# Pairing a minibinder with a DUF3800 protein

The surface in play is an exposed strand edge, flanked by helices and loops, on a DUF3800 domain-containing protein from Kordiimonadales. A 64-residue minibinder lays its second strand along that edge and its first helix alongside.

Target sequence: MKLAYLGEAKTGGEPWAVAVLVIADPDRHWPAVDKAFVQIRKAHLMPKDRATCTFNPKEIFHGSGTFARDRYEFETRLALLEALTSLPTALGLKLFVAAVPAENCTQEDARTLVLEAYETEEAVALVTDTESSLKASPIGPPLMADRATSPLLQLADIVAFIAKRAAAEKEDTMELYERLLPAFA

Starting binder: MVEYGEADTKEELKELIKEALEEFEELEKKSGEDYSEIIEIPATVDDDGKIKYNLFVDVSKRKR

Structure prediction before any mutation:
């Protein structure tokens, strides 16, 4: 039994809209992801932030919110993103990444494409925190979850953010996306 | 990253994805190993304004 976790990277003037599914087996992956998140929090966060921090990729990369630039230098924030983007490969997660050209398509088109591509998989439910975005989900009615307490939803967002930047050929994060793709030949 | 194919319709794309997933399931069964799989679907627009779908698959053994 598997669950599909939806992450999105909205267009902000970028040439691509990206949607991601992270596929996880609750019995195998939840304990491992939870443990990895605890370890990453200990390695990269100030003690006061470790218990409650939600990993928002835009806040981490740009240095806002919890990750304000006066508390976390860019090098620390980039190392954090690197640690998070290494998890799908390290834990054997399956990813679906759909990208559509923003000039011709919308974020909804990217979301629809990734959901329809996944229709051929064994997941029993879609997990998201955004009800209105999924009116026509082919996987069925979504399981609503709080992103702040779902490491896999946060990871899906992180993958989507990094993938969108790679599609836009942003060099400062390109190496992170390549680490998601463990077999470049 | 291996280009697995192109499709002109979503129905063709779904068949390509099904074929790819079946192949990787067999690989896992034969090896007894867990594999990470990244399935990329970059859509493009051709000269006629029609959407085309590409399928790329990247598969590796799980890292420790």
């Amino acid at each position: 039994m598997k669950l599909a976790y939806l992450g999105e990277a909205k267009t902000g003037g970028e040439p691509w809209a990206v949607a991601v599914l992270v596929i996880a087996d609750p019995d195998r992956h939840w304990p491992a992801v939870d443990k990895a998140f605890v370890q990453i929090r200990k390695a990269h966060l100030m003690p006061k932030d470790r218990a409650t921090c939600t990993f928002n990729p835009k806040e981490i990369f740009h240095g806002s919110g919890t990750f304000a630039r006066d508390r976390y230098e860019f090098e620390t924030r980039l190392a954090l993103l690197e640690a998070l983007t290494s998890l799908p490969t390290a834990l054997g997660l399956k990813l679906f990444v759909a990208a559509v050209p923003a000039e011709n398509c919308t974020q909804e088109d990217a979301r629809t494409l990734v959901l329809e591509a996944y229709e051929t998989e064994e997941a029993v439910a879609l997990v998201t925190d955004t009800e209105s975005s999924l009116k026509a989900s082919p996987i069925g009615p979504p399981l609503m979850a709080d992103r702040a307490t779902s490491p896999l939803l946060q990871l899906a967002d992180i993958v989507a953010f990094i993938a969108k930047r790679a599609a836009a050929e942003k060099e400062d994060t390109m190496e992170l996306y390549e680490r998601l793709l463990p077999a470049f030949a | 990253m291996v280009e697995y194919g192109e499709a002109d319709t979503k129905e063709e794309l779904k068949e390509l994805i099904k074929e790819a997933l079946e192949e990787f399931e067999e690989l896992e069964k034969k090896s007894g190993e867990d594999y990470s799989e990244i399935i990329e679907i970059p859509a493009t627009v051709d000269d006629d304004g029609k959407i085309k779908y590409n399928l790329f698959v990247d598969v590796s053994k799980r890292k420790r």

All structures and outcomes here are computed, with no experimental confirmation. Each design mutates the best binder so far, called the template, and is compared with it.

## Design 1: M1L and L13W

With M1L and L13W, the binder is predicted to hold the target more loosely. In the template, the binder's N-terminal Met1 rests on target Leu181, while Leu13, in the first helix, grazes target Leu113. The variant has no reliable pose, so crowding by tryptophan is only a guess. The template stays.

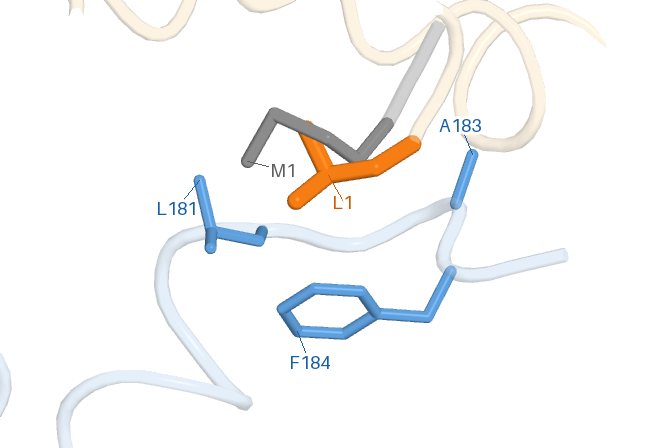
M1L overlaid on the template's pose near target Leu181, Ala183 and Phe184, with the old side chain gray, the new one orange and target residues blue. The close-ups each come from a single predicted structure, whose polar contacts are dashed; only those that persist from model to model count as bonds in the text.

## Design 2: S36D and E37K

Modeled next are S36D and E37K, which appear to impair binding. On the binder's pairing strand, Ser36 sits against target Gly92, and Glu37 forms a salt bridge with target Lys94. No dependable pose emerges, but replacing that attraction with two facing lysines is a plausible cost. Both mutations are dropped.

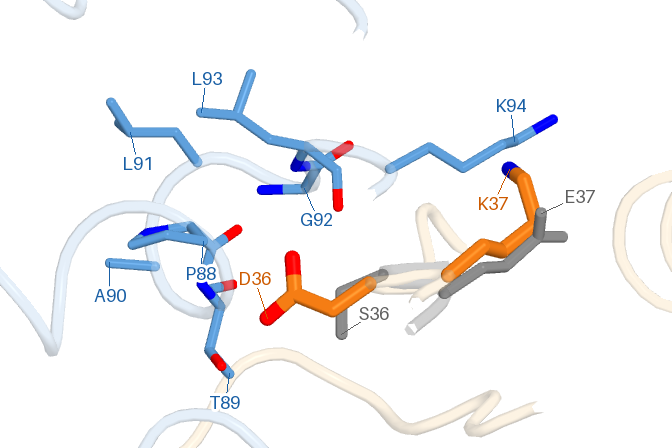
S36D and E37K overlaid on the template's pose near target Gly92, Leu93 and Lys94.

## Design 3: I17V and P42L

If I17V and P42L are applied, predicted binding goes up. In the binder's first helix, Ile17 touches target Ala117; the smaller valine touches Phe96 too. On the pairing strand, Pro42 only brushes target Ala99, whereas leucine lies against target Trp16. Either new hydrophobic contact could explain the gain, and this becomes the template.

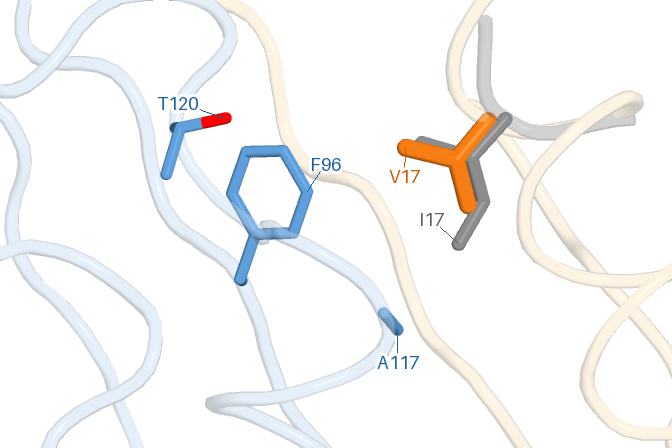
I17V beside target Phe96, Ala117 and Thr120.

## Design 4: F24L and R62K

Our model suggests that F24L and R62K leave recognition of the target about the same. Neither side chain at binder helix position 24 makes a lasting target contact. In the binder's tail, Lys62 keeps the arginine's contacts with target Leu91 and Gly92. It no longer sits close to the like-charged target Arg28, but no net benefit shows, and the template stands.

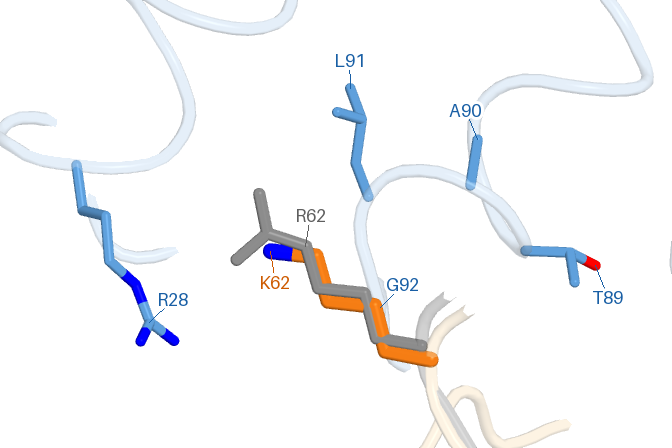
R62K beside target Arg28, Leu91 and Gly92.

## Design 5: K10Y and I38T

With K10Y and I38T, predicted binding is far looser. The binder's helical Lys10 forms a salt bridge with target Glu116, and its strand residue Ile38 nestles among target Leu95, Leu180 and Leu181. The variant cannot be placed with confidence. Tyrosine removes the charge and threonine brings a hydroxyl to a greasy patch, so either could be responsible. Neither is kept.

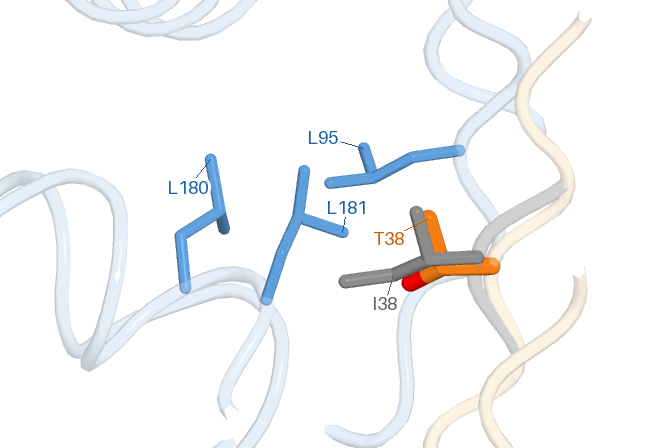
I38T overlaid on the template's pose near target Leu95, Leu180 and Leu181.

## Design 6: L13W and K63R

Here we model L13W and K63R, and they appear to impair binding severely. Binder Leu13 just reaches target Leu113, and tail residue Lys63 skims target Thr89 and Ala90. The variant's pose is uncertain. Both designs containing Trp13 lose ground, hinting that the ring is too large, though it is never tested alone. The template stays.

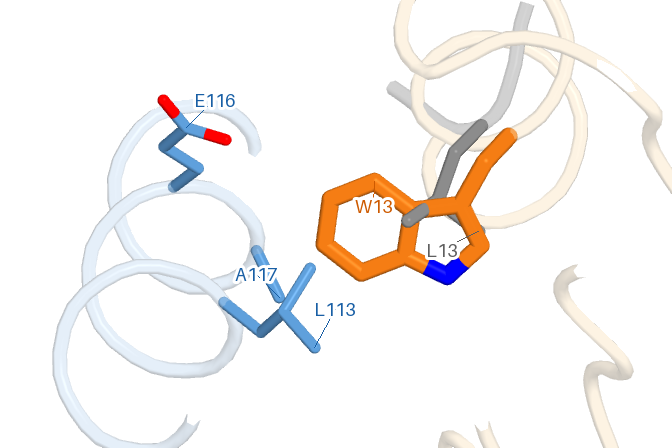
L13W beside target Leu113, Glu116 and Ala117.

## Design 7: I39Q and A43L

Apply I39Q and A43L, and expected binding falls sharply. Both sit on the binder's pairing strand: Ile39 makes backbone hydrogen bonds with target Leu95 and Val97 and touches Phe96, while Ala43 bonds to target Ala99 and touches Val100. No trustworthy pose results. A polar amide beside Phe96 or extra bulk beside Val100 might disrupt the pairing, and both are discarded.

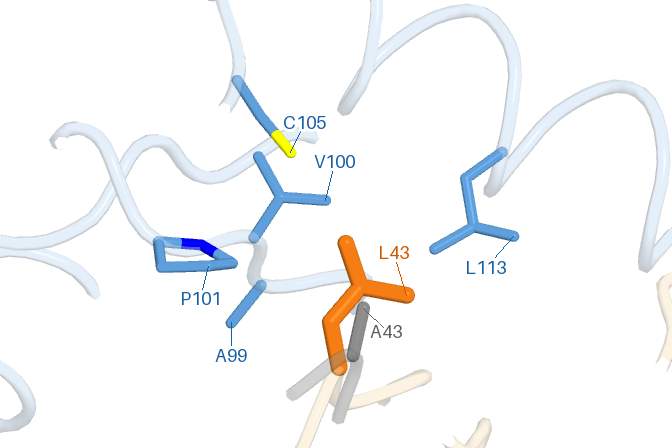
A43L overlaid on the template's pose near target Ala99, Val100 and Pro101.

## Design 8: A43E and R62I

The model suggests that A43E and R62I greatly hinder recognition. Binder Ala43 fits against target Val100, and Arg62 lies on target Leu91 and Gly92. Without a reliable new pose the cause is open, but two larger residues at position 43 have now accompanied large losses, suggesting limited room. The template is unchanged.

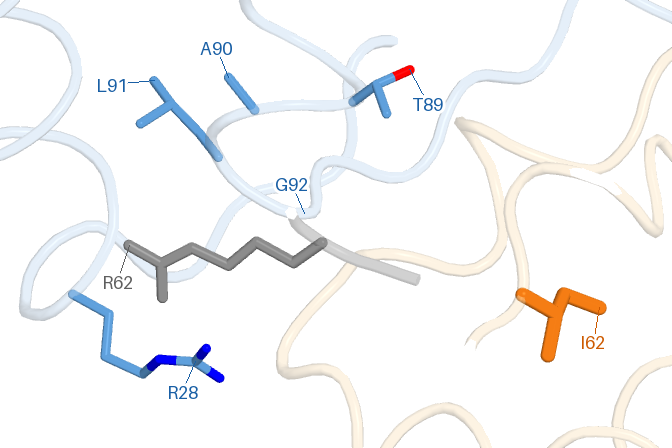
R62I overlaid on the template's pose near target Arg28, Leu91 and Gly92.

## Design 9: V17W and D58Y

With V17W and D58Y, the binder is predicted to grip much more weakly. Its Val17 fits against target Phe96 and Ala117, and Asp58, on its third strand, meets target Pro182. The variant finds no convincing pose. Either aromatic ring may overfill its site, and neither carries forward.

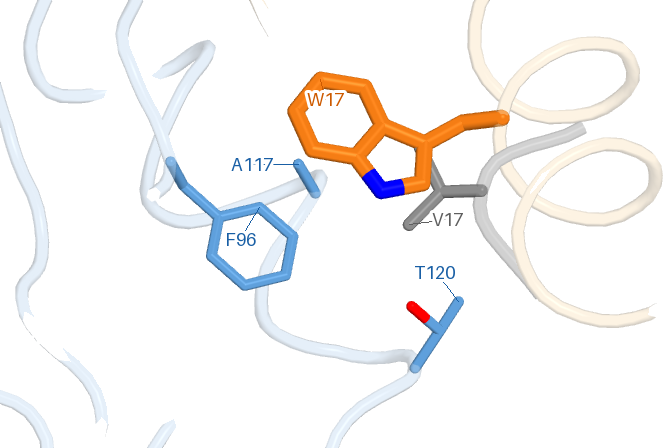
V17W beside target Phe96, Ala117 and Thr120.

## Design 10: E37M and I39A

The mutations modeled here, E37M and I39A, appear to enhance binding. Binder Met37, like the glutamate before it, lies along target Lys94 and makes backbone hydrogen bonds with Leu93 and Leu95. In this template Glu37 shows no salt bridge, so there is none to lose. Binder Ala39 keeps isoleucine's backbone bonds and its contact with target Phe96.

The unchanged contacts do not explain the gain, though a smaller side chain may let the strands settle together. This is the new template.

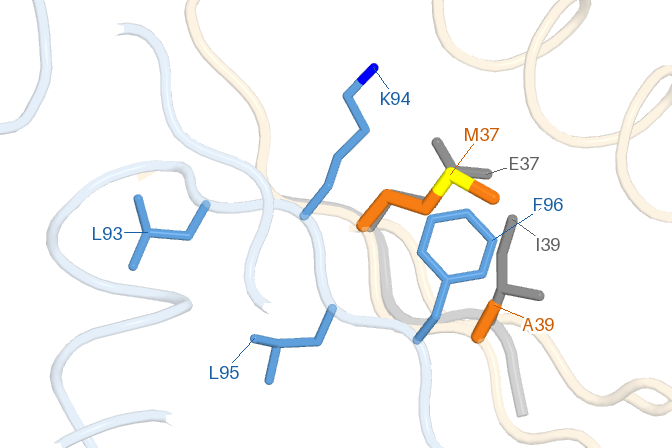
E37M and I39A beside target Leu93, Lys94, Leu95 and Phe96.

## Design 11: K10A and V17P

If K10A and V17P are introduced, predicted binding drops steeply. Binder Lys10 pairs with target Glu116, and Val17 touches target Phe96 and Ala117. No firm pose is found. Alanine cannot form the salt bridge, and proline tends to break helices, so either may unseat the first helix. Both are dropped.

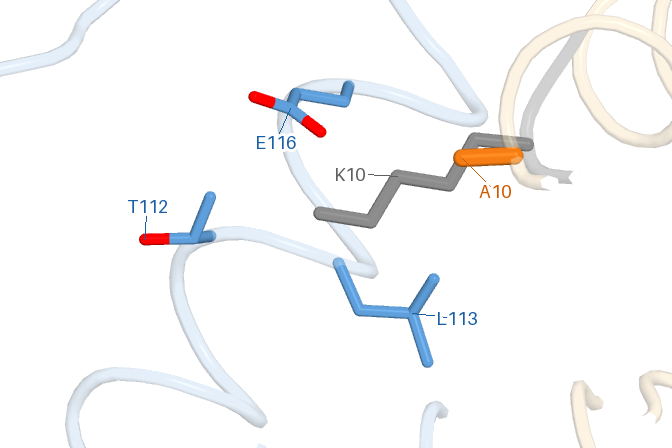
K10A overlaid on the template's pose near target Thr112, Leu113 and Glu116.

## Design 12: K10R and A39I

Our model suggests that K10R and A39I hinder recognition. Binder Arg10 preserves the salt bridge to target Glu116 and adds contact with Leu113. Binder Ile39 has the same partners as alanine: target Leu95, Phe96 and Val97. These contacts give no clear reason for the loss, although it reverses half of design 10. The template stands.

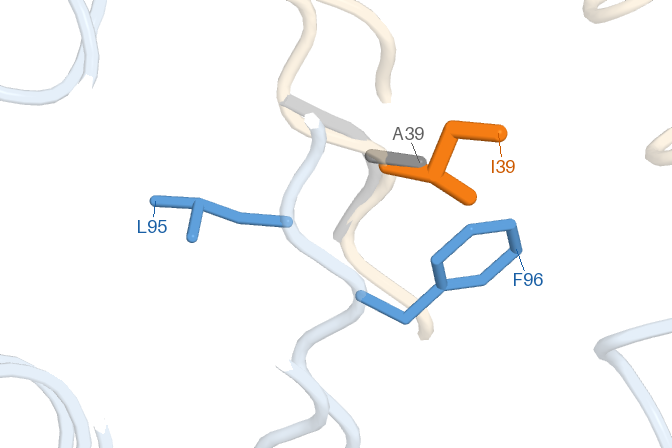
A39I beside target Leu95 and Phe96.

## Design 13: K10R and R62V

With K10R and R62V, predicted binding is far tighter. Binder Arg10 again reaches both Glu116 and Leu113 on the target. In the tail, Arg62 lies on target residues 90 to 92 and hydrogen bonds to the Ala90 backbone; valine gives up that bond and only grazes the area. Elsewhere, binder Asp58 gains contact with target Phe184.

Arginine's added reach at position 10 or a less bulky tail may help, but the two cannot be separated. This becomes the template.

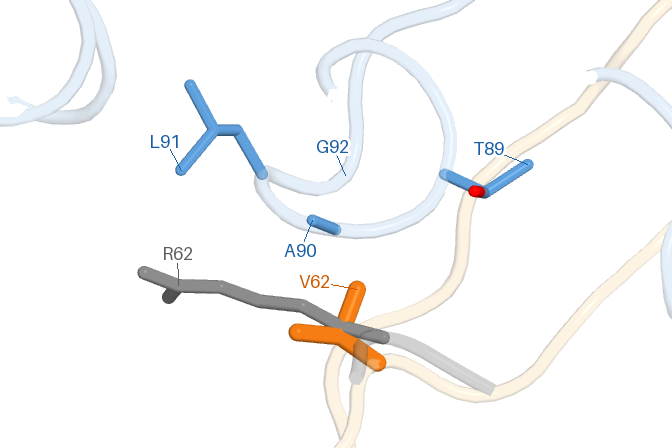
R62V beside target Thr89, Ala90, Leu91 and Gly92.

## Design 14: S36A and A39I

Modeled together, S36A and A39I appear to weaken binding. Binder Ala36 touches target Thr89 and Gly92 just as serine does, and Ile39 retains alanine's backbone bonds and its contact with target Phe96. The contacts leave the loss unexplained, but isoleucine's bulk is a recurring suspect. The template stays.

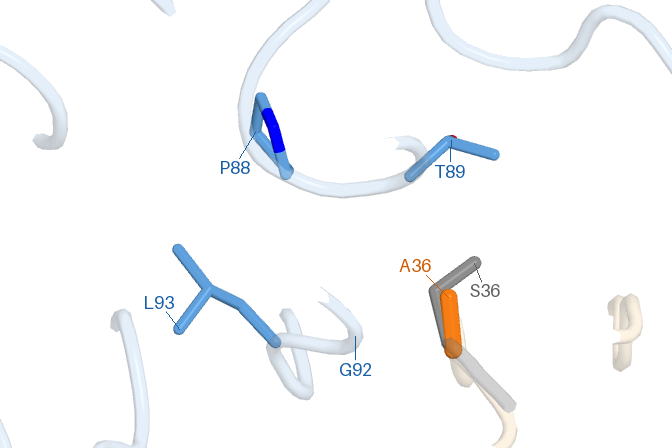
S36A beside target Thr89, Gly92 and Leu93.

## Design 15: A39I and V45I

If A39I and V45I are made, expected binding goes down. Binder position 39 keeps its partners, while further along the strand Ile45 adds target Pro101 to valine's contact with Asn104. However, binder Leu13 loses target Ala117 and Asp58 loses target Phe184, suggesting a small shift in seating. Neither mutation is kept.

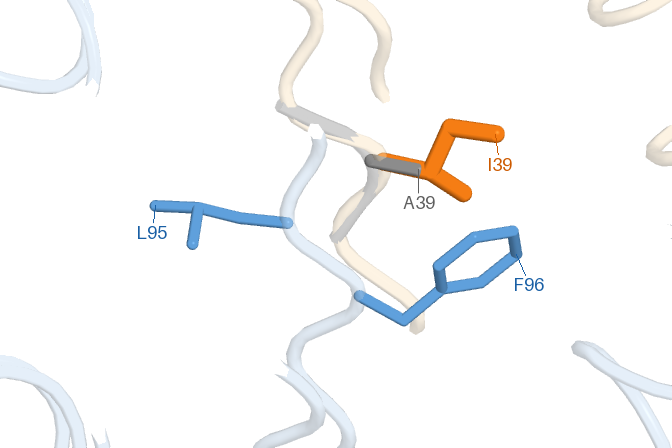
A39I beside target Leu95 and Phe96.

## Design 16: V2K and A39I

The model suggests that V2K and A39I reduce recognition. Val2, on the binder's first strand, rests on target Phe184, whereas lysine finds no stable partner. Ile39 keeps alanine's contacts, but binder Leu13 again loses target Ala117, and Asp58 trades target Phe184 for Pro182. Lost hydrophobic contact and a bulkier position 39 could both contribute. The template stays.

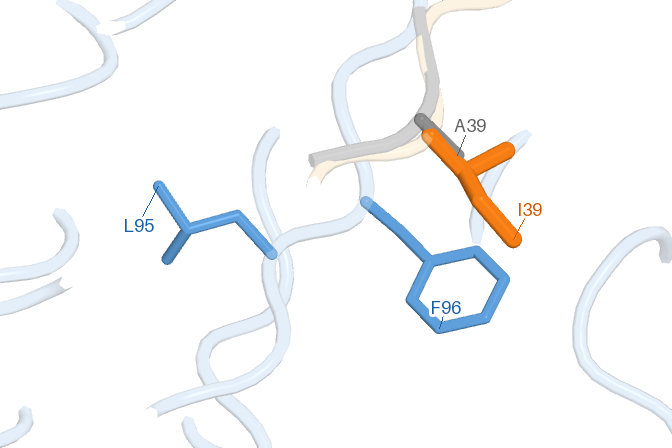
A39I beside target Leu95 and Phe96.

## What this target wants

The best binder is design 13, which carries K10R, I17V, E37M, I39A, P42L and R62V. It has a confidently modeled interface and is predicted to bind far better than the start.

Final binder: MVEYGEADTREELKELVKEALEEFEELEKKSGEDYSMIAEILATVDDDGKIKYNLFVDVSKVKR

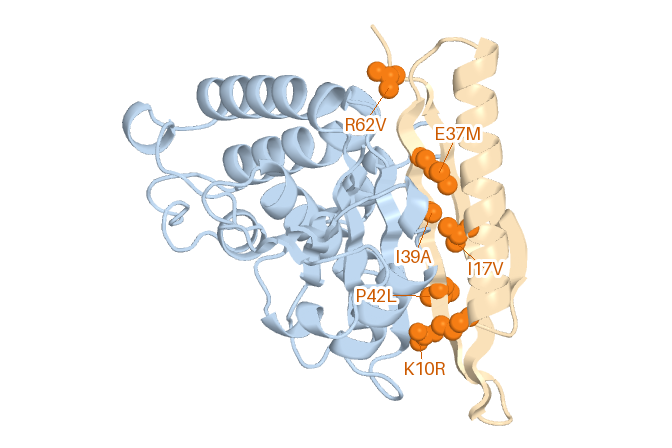
The whole final complex, with the target pale blue, the binder pale orange and side chains that differ from the start as orange spheres.

The predictions favor an intact strand pairing, with binder positions 37, 39, 41 and 43 hydrogen bonded to the backbone of target residues 93 to 99. Alanine is favored at 43 and at 39, where every return to isoleucine loses ground, albeit always alongside another mutation. Hydrophobic side chains suit the neighboring binder positions: Met37 along target Lys94, Ile38 in the leucine patch and Leu42 against target Trp16.

On the binder's helix, the models favor a positive charge at 10 for target Glu116, with arginine in the best design, and a compact valine at 17 for target Phe96 and Ala117. Near the binder's ends, Val2 covers target Phe184, and position 62 can do without a charge.

Since all mutations come in pairs, the cautions are inferences too. The predictions argue against tryptophan at 13 or 17, proline within the helix, lysine at 37, polar residues at 38 or 39, and anything bulky at 43.